A histidine sits in the middle of this helical binding site, within reach of all three of a nanobody's binding loops. It belongs to the target, a CHAD domain-containing protein from Geobacteraceae. All the structures and binding effects described here are computed predictions, and none comes from a lab experiment.

Target sequence: MKQEDVLHSDVINYFSTEFTALEERLKSGRLEDYRERVLVSRKIAEAVHLLSPYVRSDPRARHLVRNAEALKKELLSVRALIARQLLQKDKQSLLQAILTRKKVRRSDDLAG

Starting nanobody: QLQLVESGGGLVQAGGSLRLSCTASGRTGNMGWFRQGPGKEREFVALIGGDGGSTYYADSVKGRFTISRDNAKNTLYLQMNSLKSEDTAVYYCAASRSYFTLNESYFYWGKGTRVTVSS

The predicted pose of the binder on its target:
């Protein structure tokens, strides 16, 4: 067994373990902060870069990279983040509009 | 607790084919097949990623066996062609909830299905 083959397997196993831990953090709700998600996504990109020499020859490396890219996309889901922010802003905008109507004219009830 | 139930094992002549199935009780990430022949340690046969696109095979079965999955049915398959006597073994379904772990100690296991290849 070549020394290069031993280091190769160690790299694959190391990132399998690291990505498994990140996956668990996401599933358990421990990666909800936007800034932290950005930092973790950068660490995933660095891990993918470090795996790239193995991708052509090792299906395990290809598997890890493929799912790491999916995890990164999930962390940086702009649609979900924007939808959550828009819902929060819509609630604030609705409340402000209701308060303005009370000031100027009769209060309409809070519509749904 | 993820539960795995294998089926499809049996007696088949050398050169023949057999299809194994494994149904999981819930959502799974990586899934695979392992086997244990008479007097041997359990060995890796094939693994498929949770997305169904990544597959890995032991050298001894490449070109003869095909792993696949149907995520809508939570079911894993192993199509075994050109069977040889050395393929005689108990075949175990294995699954993880993780899309990343390759460590067998984190896998859930079925009870196995016996495949006997007669010459």
């Amino acid at each position: 067994m070549k020394q290069e083959d031993v280091l190769h397997s160690d790299v694959i196993n190391y990132f399998s373990t690291e990505f498994t831990a990140l996956e668990e953090r996401l599933k358990s709700g421990r990666l909800e902060d936007y800034r932290e998600r950005v930092l973790v996504s950068r660490k995933i990109a660095e891990a993918v870069h470090l795996l790239s020499p193995y991708v052509r020859s090792d299906p395990r490396a290809r598997h890890l990279v493929r799912n790491a890219e999916a995890l990164k996309k999930e962390l940086l889901s702009v649609r979900a983040l924007i939808a959550r922010q828009l819902l929060q802003k819509d609630k604030q905008s609705l409340l402000q509009a209701i308060l303005t109507r009370k000031k100027v004219r009769r209060s309409d009830d809070l519509a749904g | 607790q993820l539960q795995l139930v294998e089926s499809g094992g049996g007696l088949v002549q050398a050169g023949g084919s057999l299809r194994l199935s494994c149904t999981a009780s819930g959502r799974t990430g990586n899934m695979g097949w392992f086997r244990q022949g008479p007097g041997k340690e359990r060995e890796f046969v094939a693994l498929i990623g949770g997305d169904g696109g990544s597959t890995y095979y032991a050298d001894s079965v490449k070109g003869r066996f095909t792993i696949s999955r149907d995520n809508a049915k939570n079911t894993l398959y192993l199509q075994m062609n050109s069977l040889k006597s050395e393929d005689t073994a108990v075949y175990y379904c294995a699954a993880s909830r993780s899309y990343f772990t390759l460590n067998e100690s984190y896998f859930y296991w079925g009870k196995g299905t016996r495949v006997t290849v007669s010459s």

Numbering runs sequentially along each chain, with no antibody scheme, making that histidine H63. It hydrogen bonds with the binder's N30 in CDR1, S54 in CDR2 and Y99 in CDR3. CDR2 also supplies D51, which forms a salt bridge with target R66, and Y56, which rests against target P59 and R60. Binder residues 98 to 102 run along the target helix bearing S16, T20 and E23.

Each variant is made from the parent, the best design so far, and compared with it.

## G53T

G53T, in CDR2, is predicted to impair binding. The glycine only grazes target R66, and threonine does no more. A branched side chain may restrict this glycine-rich turn while gaining nothing at the interface.

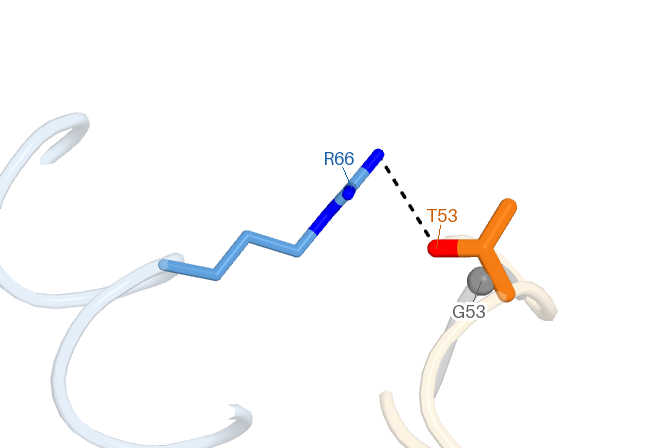
G53T near target R66, with the old side chain in gray, the new one in orange and target residues in blue. Each close-up shows one of several predicted models, with close polar atoms joined by dashes; a bond that most other predictions lack is treated as absent in the text.

## S54Q

With S54Q, predicted binding is much weaker. The small serine sits against target H63 and hydrogen bonds to it. Glutamine can form hydrogen bonds too, but it is probably too long for this spacing. The variant cannot be placed reliably on the target, so that explanation is an inference.

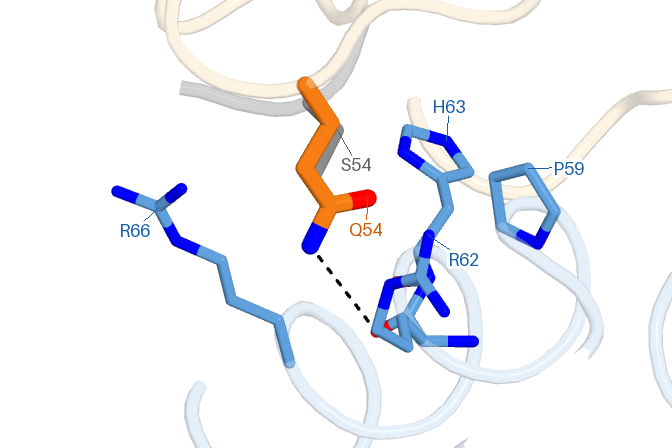
S54Q with target P59, R62, H63 and R66.

## S54G/L102R

The pair S54G/L102R is predicted to diminish binding sharply. Glycine lacks the hydroxyl that serine offers target H63. In CDR3, L102 lies against target S16 and R60, so an arginine there could bring like charges together. The modelled complex is uncertain, and either edit could be responsible.

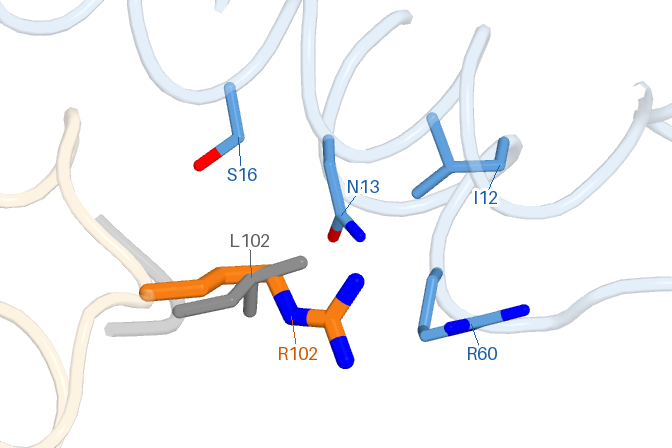
L102R laid onto the parent's pose, with target I12, N13, S16 and R60.

## F100K

The F100K variant is predicted to bind far more weakly. In the parent, this CDR3 ring nestles between helices, among target F19, T20, E23, N67, A68 and L71. No dependable arrangement emerges with lysine, whose flexible, charged chain is likely a poor match for a largely nonpolar pocket.

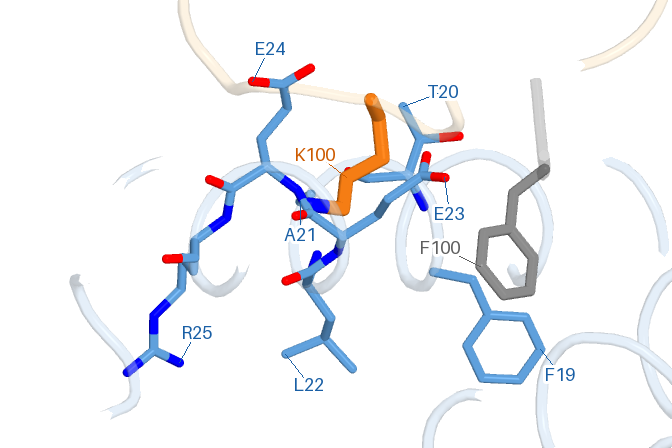
F100K overlaid on the parent's pose, beside the target stretch from F19 to R25.

## R97I/Y99I

Placing two isoleucines in CDR3, R97I/Y99I, is predicted to be very harmful. R97 only brushes target E23 and K27, whereas Y99 makes backbone hydrogen bonds with target E23 and H63. Isoleucine branches close to the backbone and might distort that geometry, but the variant's position is unresolved and the two effects cannot be separated.

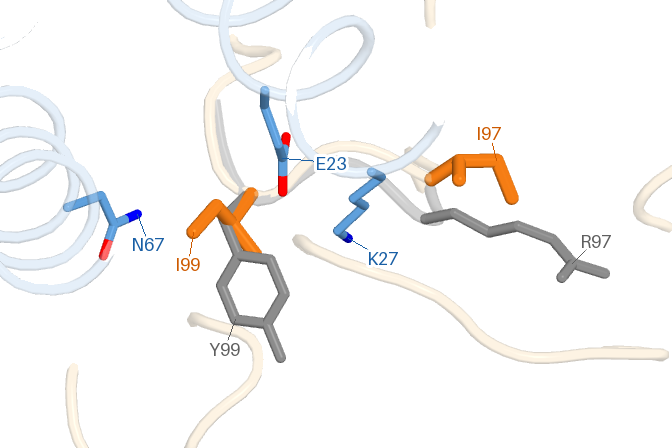
R97I/Y99I with target E23, K27 and N67.

## R27Y/G53E

Predicted binding is weaker for R27Y/G53E. Binder R27, in CDR1, has no lasting contact with the target, and G53 just skims target R66. Glutamate might seem a natural partner for that arginine, yet there is no trustworthy structure to support a pairing. As with G53T, losing glycine's flexibility could matter, though R27Y may contribute.

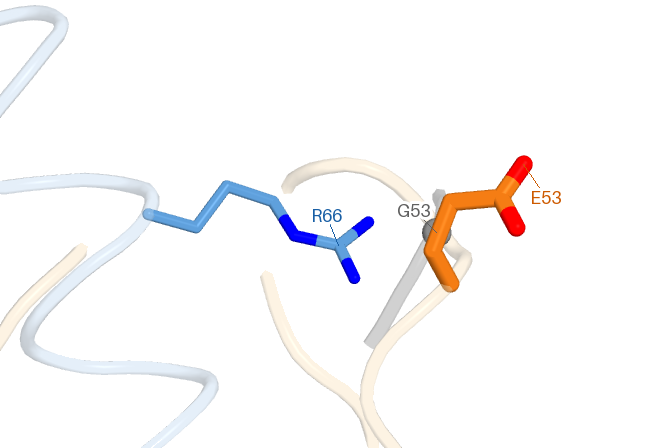
G53E beside target R66.

## D51G

D51G is predicted to diminish binding. It removes the CDR2 carboxylate that pairs with target R66, and the binder's placement becomes uncertain. The salt bridge plausibly helps anchor this loop.

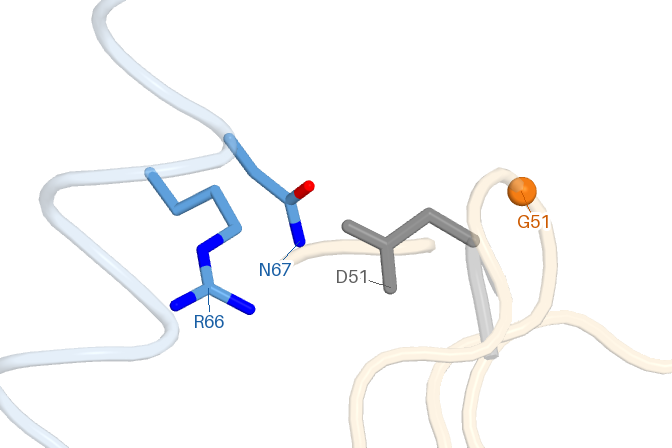
D51G with target R66 and N67.

## L102D

On its own, L102D is predicted to impair binding severely. Leucine leans on target S16 and R60 and shares a backbone hydrogen bond with S16. Aspartate could in principle attract R60, but it yields no convincing complex. This spot seems to suit nonpolar bulk, which can lie along an arginine's hydrocarbon stem. The starting design remains the parent.

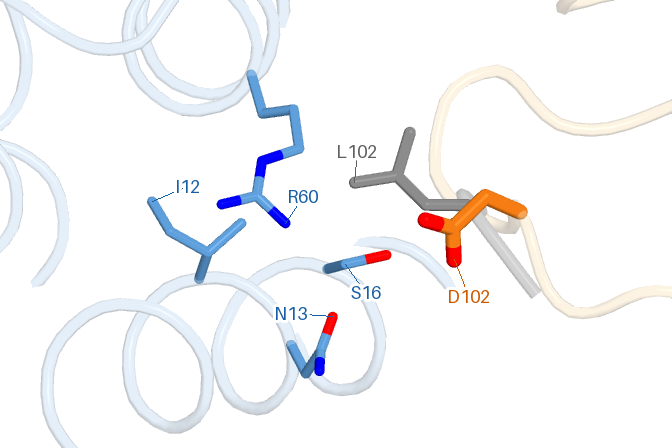
L102D superimposed on the parent's pose, with target I12, N13, S16 and R60.

## R97L/T101N

Together, the CDR3 edits R97L/T101N are predicted to boost binding. Where R97 had only glancing contact, L97 makes a backbone hydrogen bond with target K27. N101 retains threonine's backbone bond with target T20, and the binder's unchanged S98 gains a hydrogen bond to T20 as well.

Removing a positive charge near K27 may let the loop settle closer, although neither edit can be credited alone. Both are carried forward.

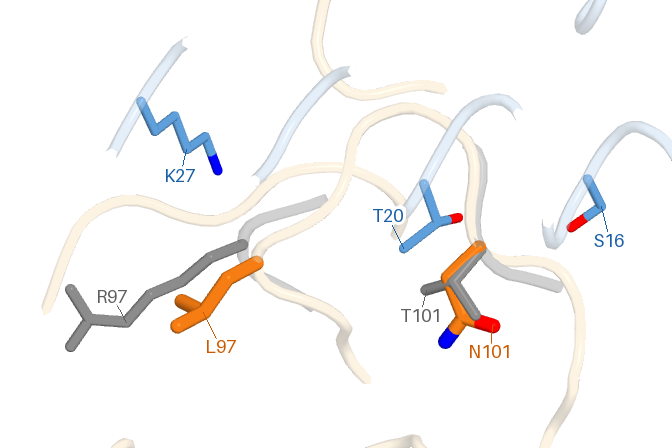
R97L/T101N with target S16, T20 and K27.

## D51W

With D51W, the nanobody is predicted to bind much more weakly than its new parent. The salt bridge to target R66 is again impossible, and the docking is unreliable. Glycine and tryptophan both give up the charge, and the large ring may also crowd the target helix.

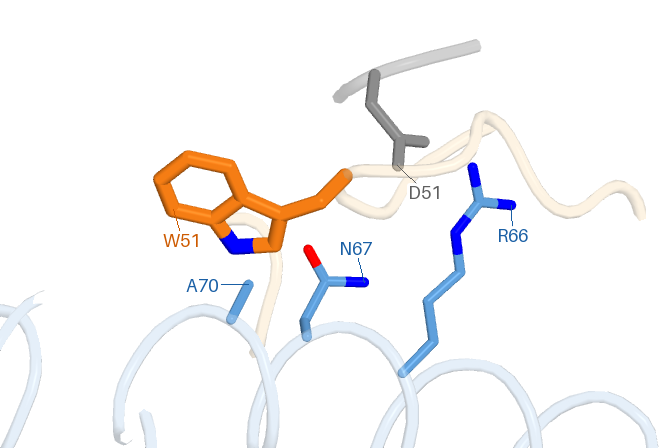
D51W laid onto the parent's pose, with target R66, N67 and A70.

## F107Y

F107Y is predicted to be harmless, leaving binding about the same. Neither ring steadily touches the target from this position late in CDR3, so the added hydroxyl has no evident partner there. The parent keeps F107.

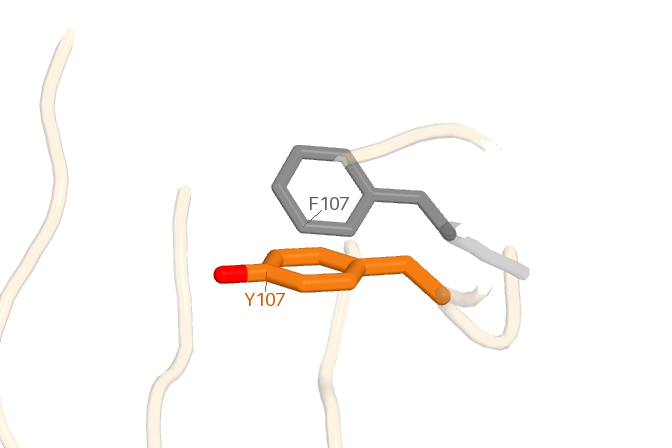
F107Y, with no target residue close enough to be drawn.

## S98N/Y99S

Predicted binding is far weaker after S98N/Y99S. In the parent, S98 hydrogen bonds to target T20 and E23, while Y99 makes its backbone bonds and now also rests against target N67. Asparagine may be too large to take over serine's role, or the edit at 99 may loosen the loop. Without a reliable structure or separate edits, the cause stays open.

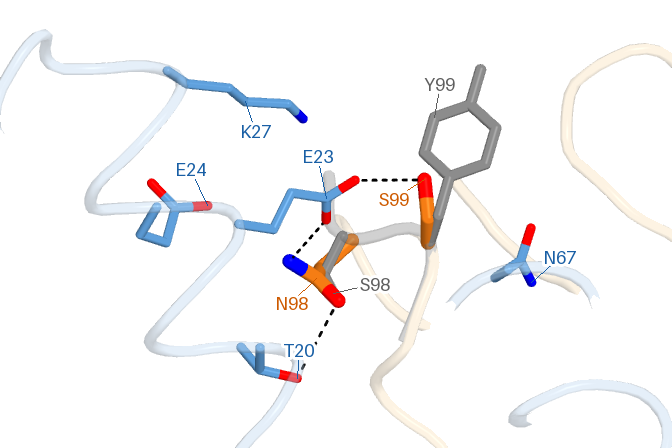
S98N/Y99S with target T20, E23, E24, K27 and N67.

## G53D/L102H

G53D/L102H is predicted to be strongly harmful. G53 is marginal to the interface near target R66, but L102 now fits against target L64 as well as S16 and R60. A more polar, rigid histidine may fill that space poorly. The variant's placement is doubtful and the blame cannot be divided, since earlier single edits at both positions were unfavorable.

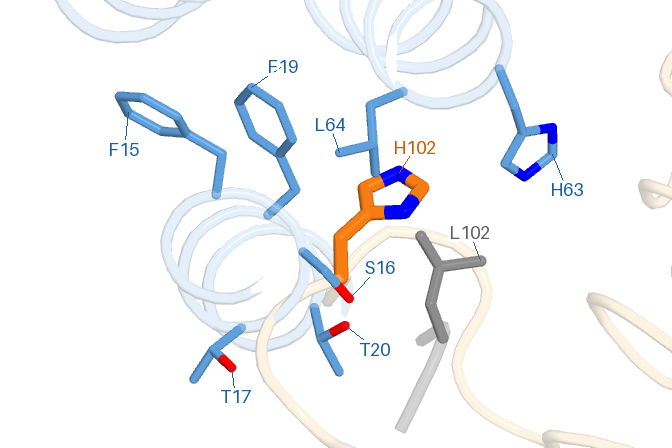
L102H overlaid on the parent's pose, with target residues including S16, F19, H63 and L64.

## Y99N

The single edit Y99N is predicted to improve binding. Asparagine gives up the ring's contact with target N67 but preserves the backbone hydrogen bonds with target E23 and H63. An aromatic ring is evidently unnecessary here, so its loss alone is unlikely to explain the earlier paired edits at 99.

The contacts show no clear source for the gain, though asparagine may favor the loop shape those bonds require. N99 joins the parent.

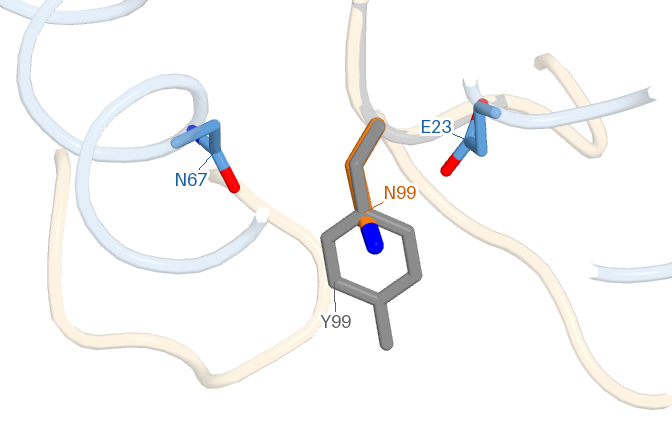
Y99N with target E23 and N67.

## N99P/F100L

Combining N99P/F100L is predicted to diminish binding greatly. Proline has no backbone NH and constrains the chain just where it bonds with target E23 and H63. Leucine remains nonpolar but offers less surface than F100 to the pocket around target F19, L64 and L71. Either change could explain why no well-defined complex emerges.

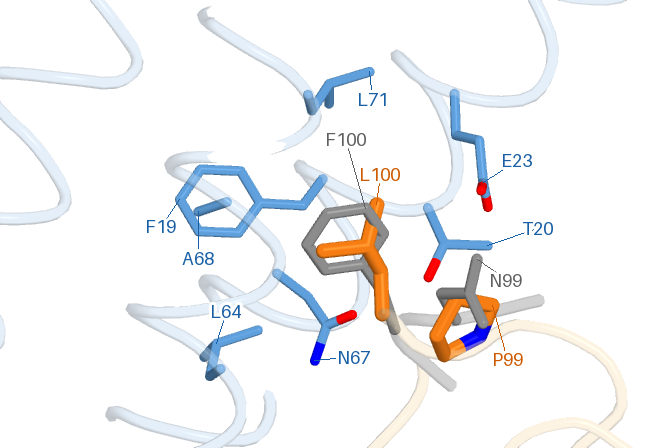
N99P/F100L with target F19, T20, E23, L64, N67, A68 and L71.

## Y106R

With Y106R, predicted binding is stronger. Neither tyrosine nor arginine makes a persistent target contact from this part of CDR3, so the contacts do not explain the result. An indirect effect on loop shape or overall charge is possible. The edit is kept.

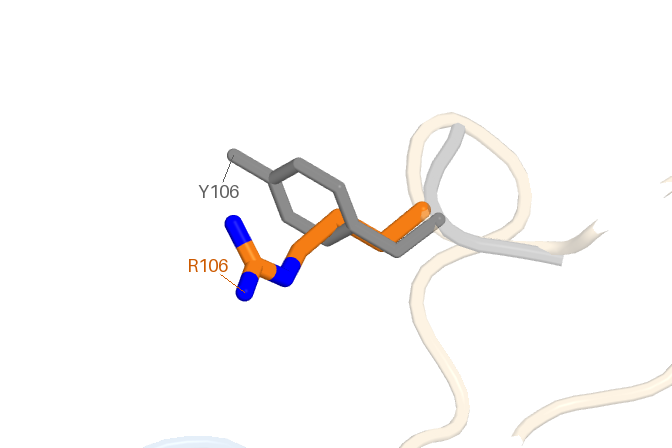
Y106R, with no target residue near enough to be shown.

## What this target wants

The best design carries R97L/Y99N/T101N/Y106R. It is predicted to bind much more tightly than the starting nanobody, and its interface is modelled with confidence.

Final nanobody: QLQLVESGGGLVQAGGSLRLSCTASGRTGNMGWFRQGPGKEREFVALIGGDGGSTYYADSVKGRFTISRDNAKNTLYLQMNSLKSEDTAVYYCAASLSNFNLNESRFYWGKGTRVTVSS

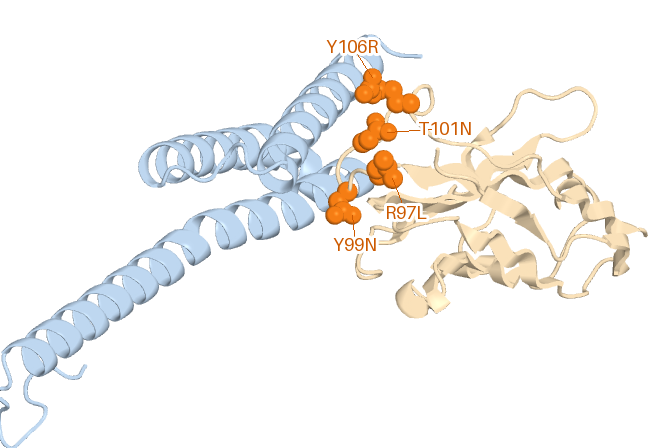
The whole final complex, with the target in pale blue, the binder in pale orange and side chains that differ from the start as orange spheres.

The predictions favor a nonpolar core in CDR3. Binder F100 fills the pocket lined by target F19, L64, A68 and L71, and L102 covers the neighboring surface at target S16, R60 and L64. Avoid charge at either position, even when an opposite charge lies nearby.

Around that core, they favor compact polar residues that preserve the loop's hydrogen bonds. Binder S98 links target T20 and E23, and N101 has a backbone bond with T20. N99 makes backbone bonds with target E23 and H63, adding a side-chain bond to E23 in the final design. Leucine at 97, beside target K27, is supported only together with N101, and R106 is favored without a steady contact.

On the other side of the site, the favored binder keeps an acidic D51 for target R66, a small S54 alongside N30 for target H63, and a flexible G53. Y56 covers target P59 and R60, though neither it nor N30 was varied. In CDR2, the predictions argue against losing the salt bridge or adding bulk at 51, 53 or 54.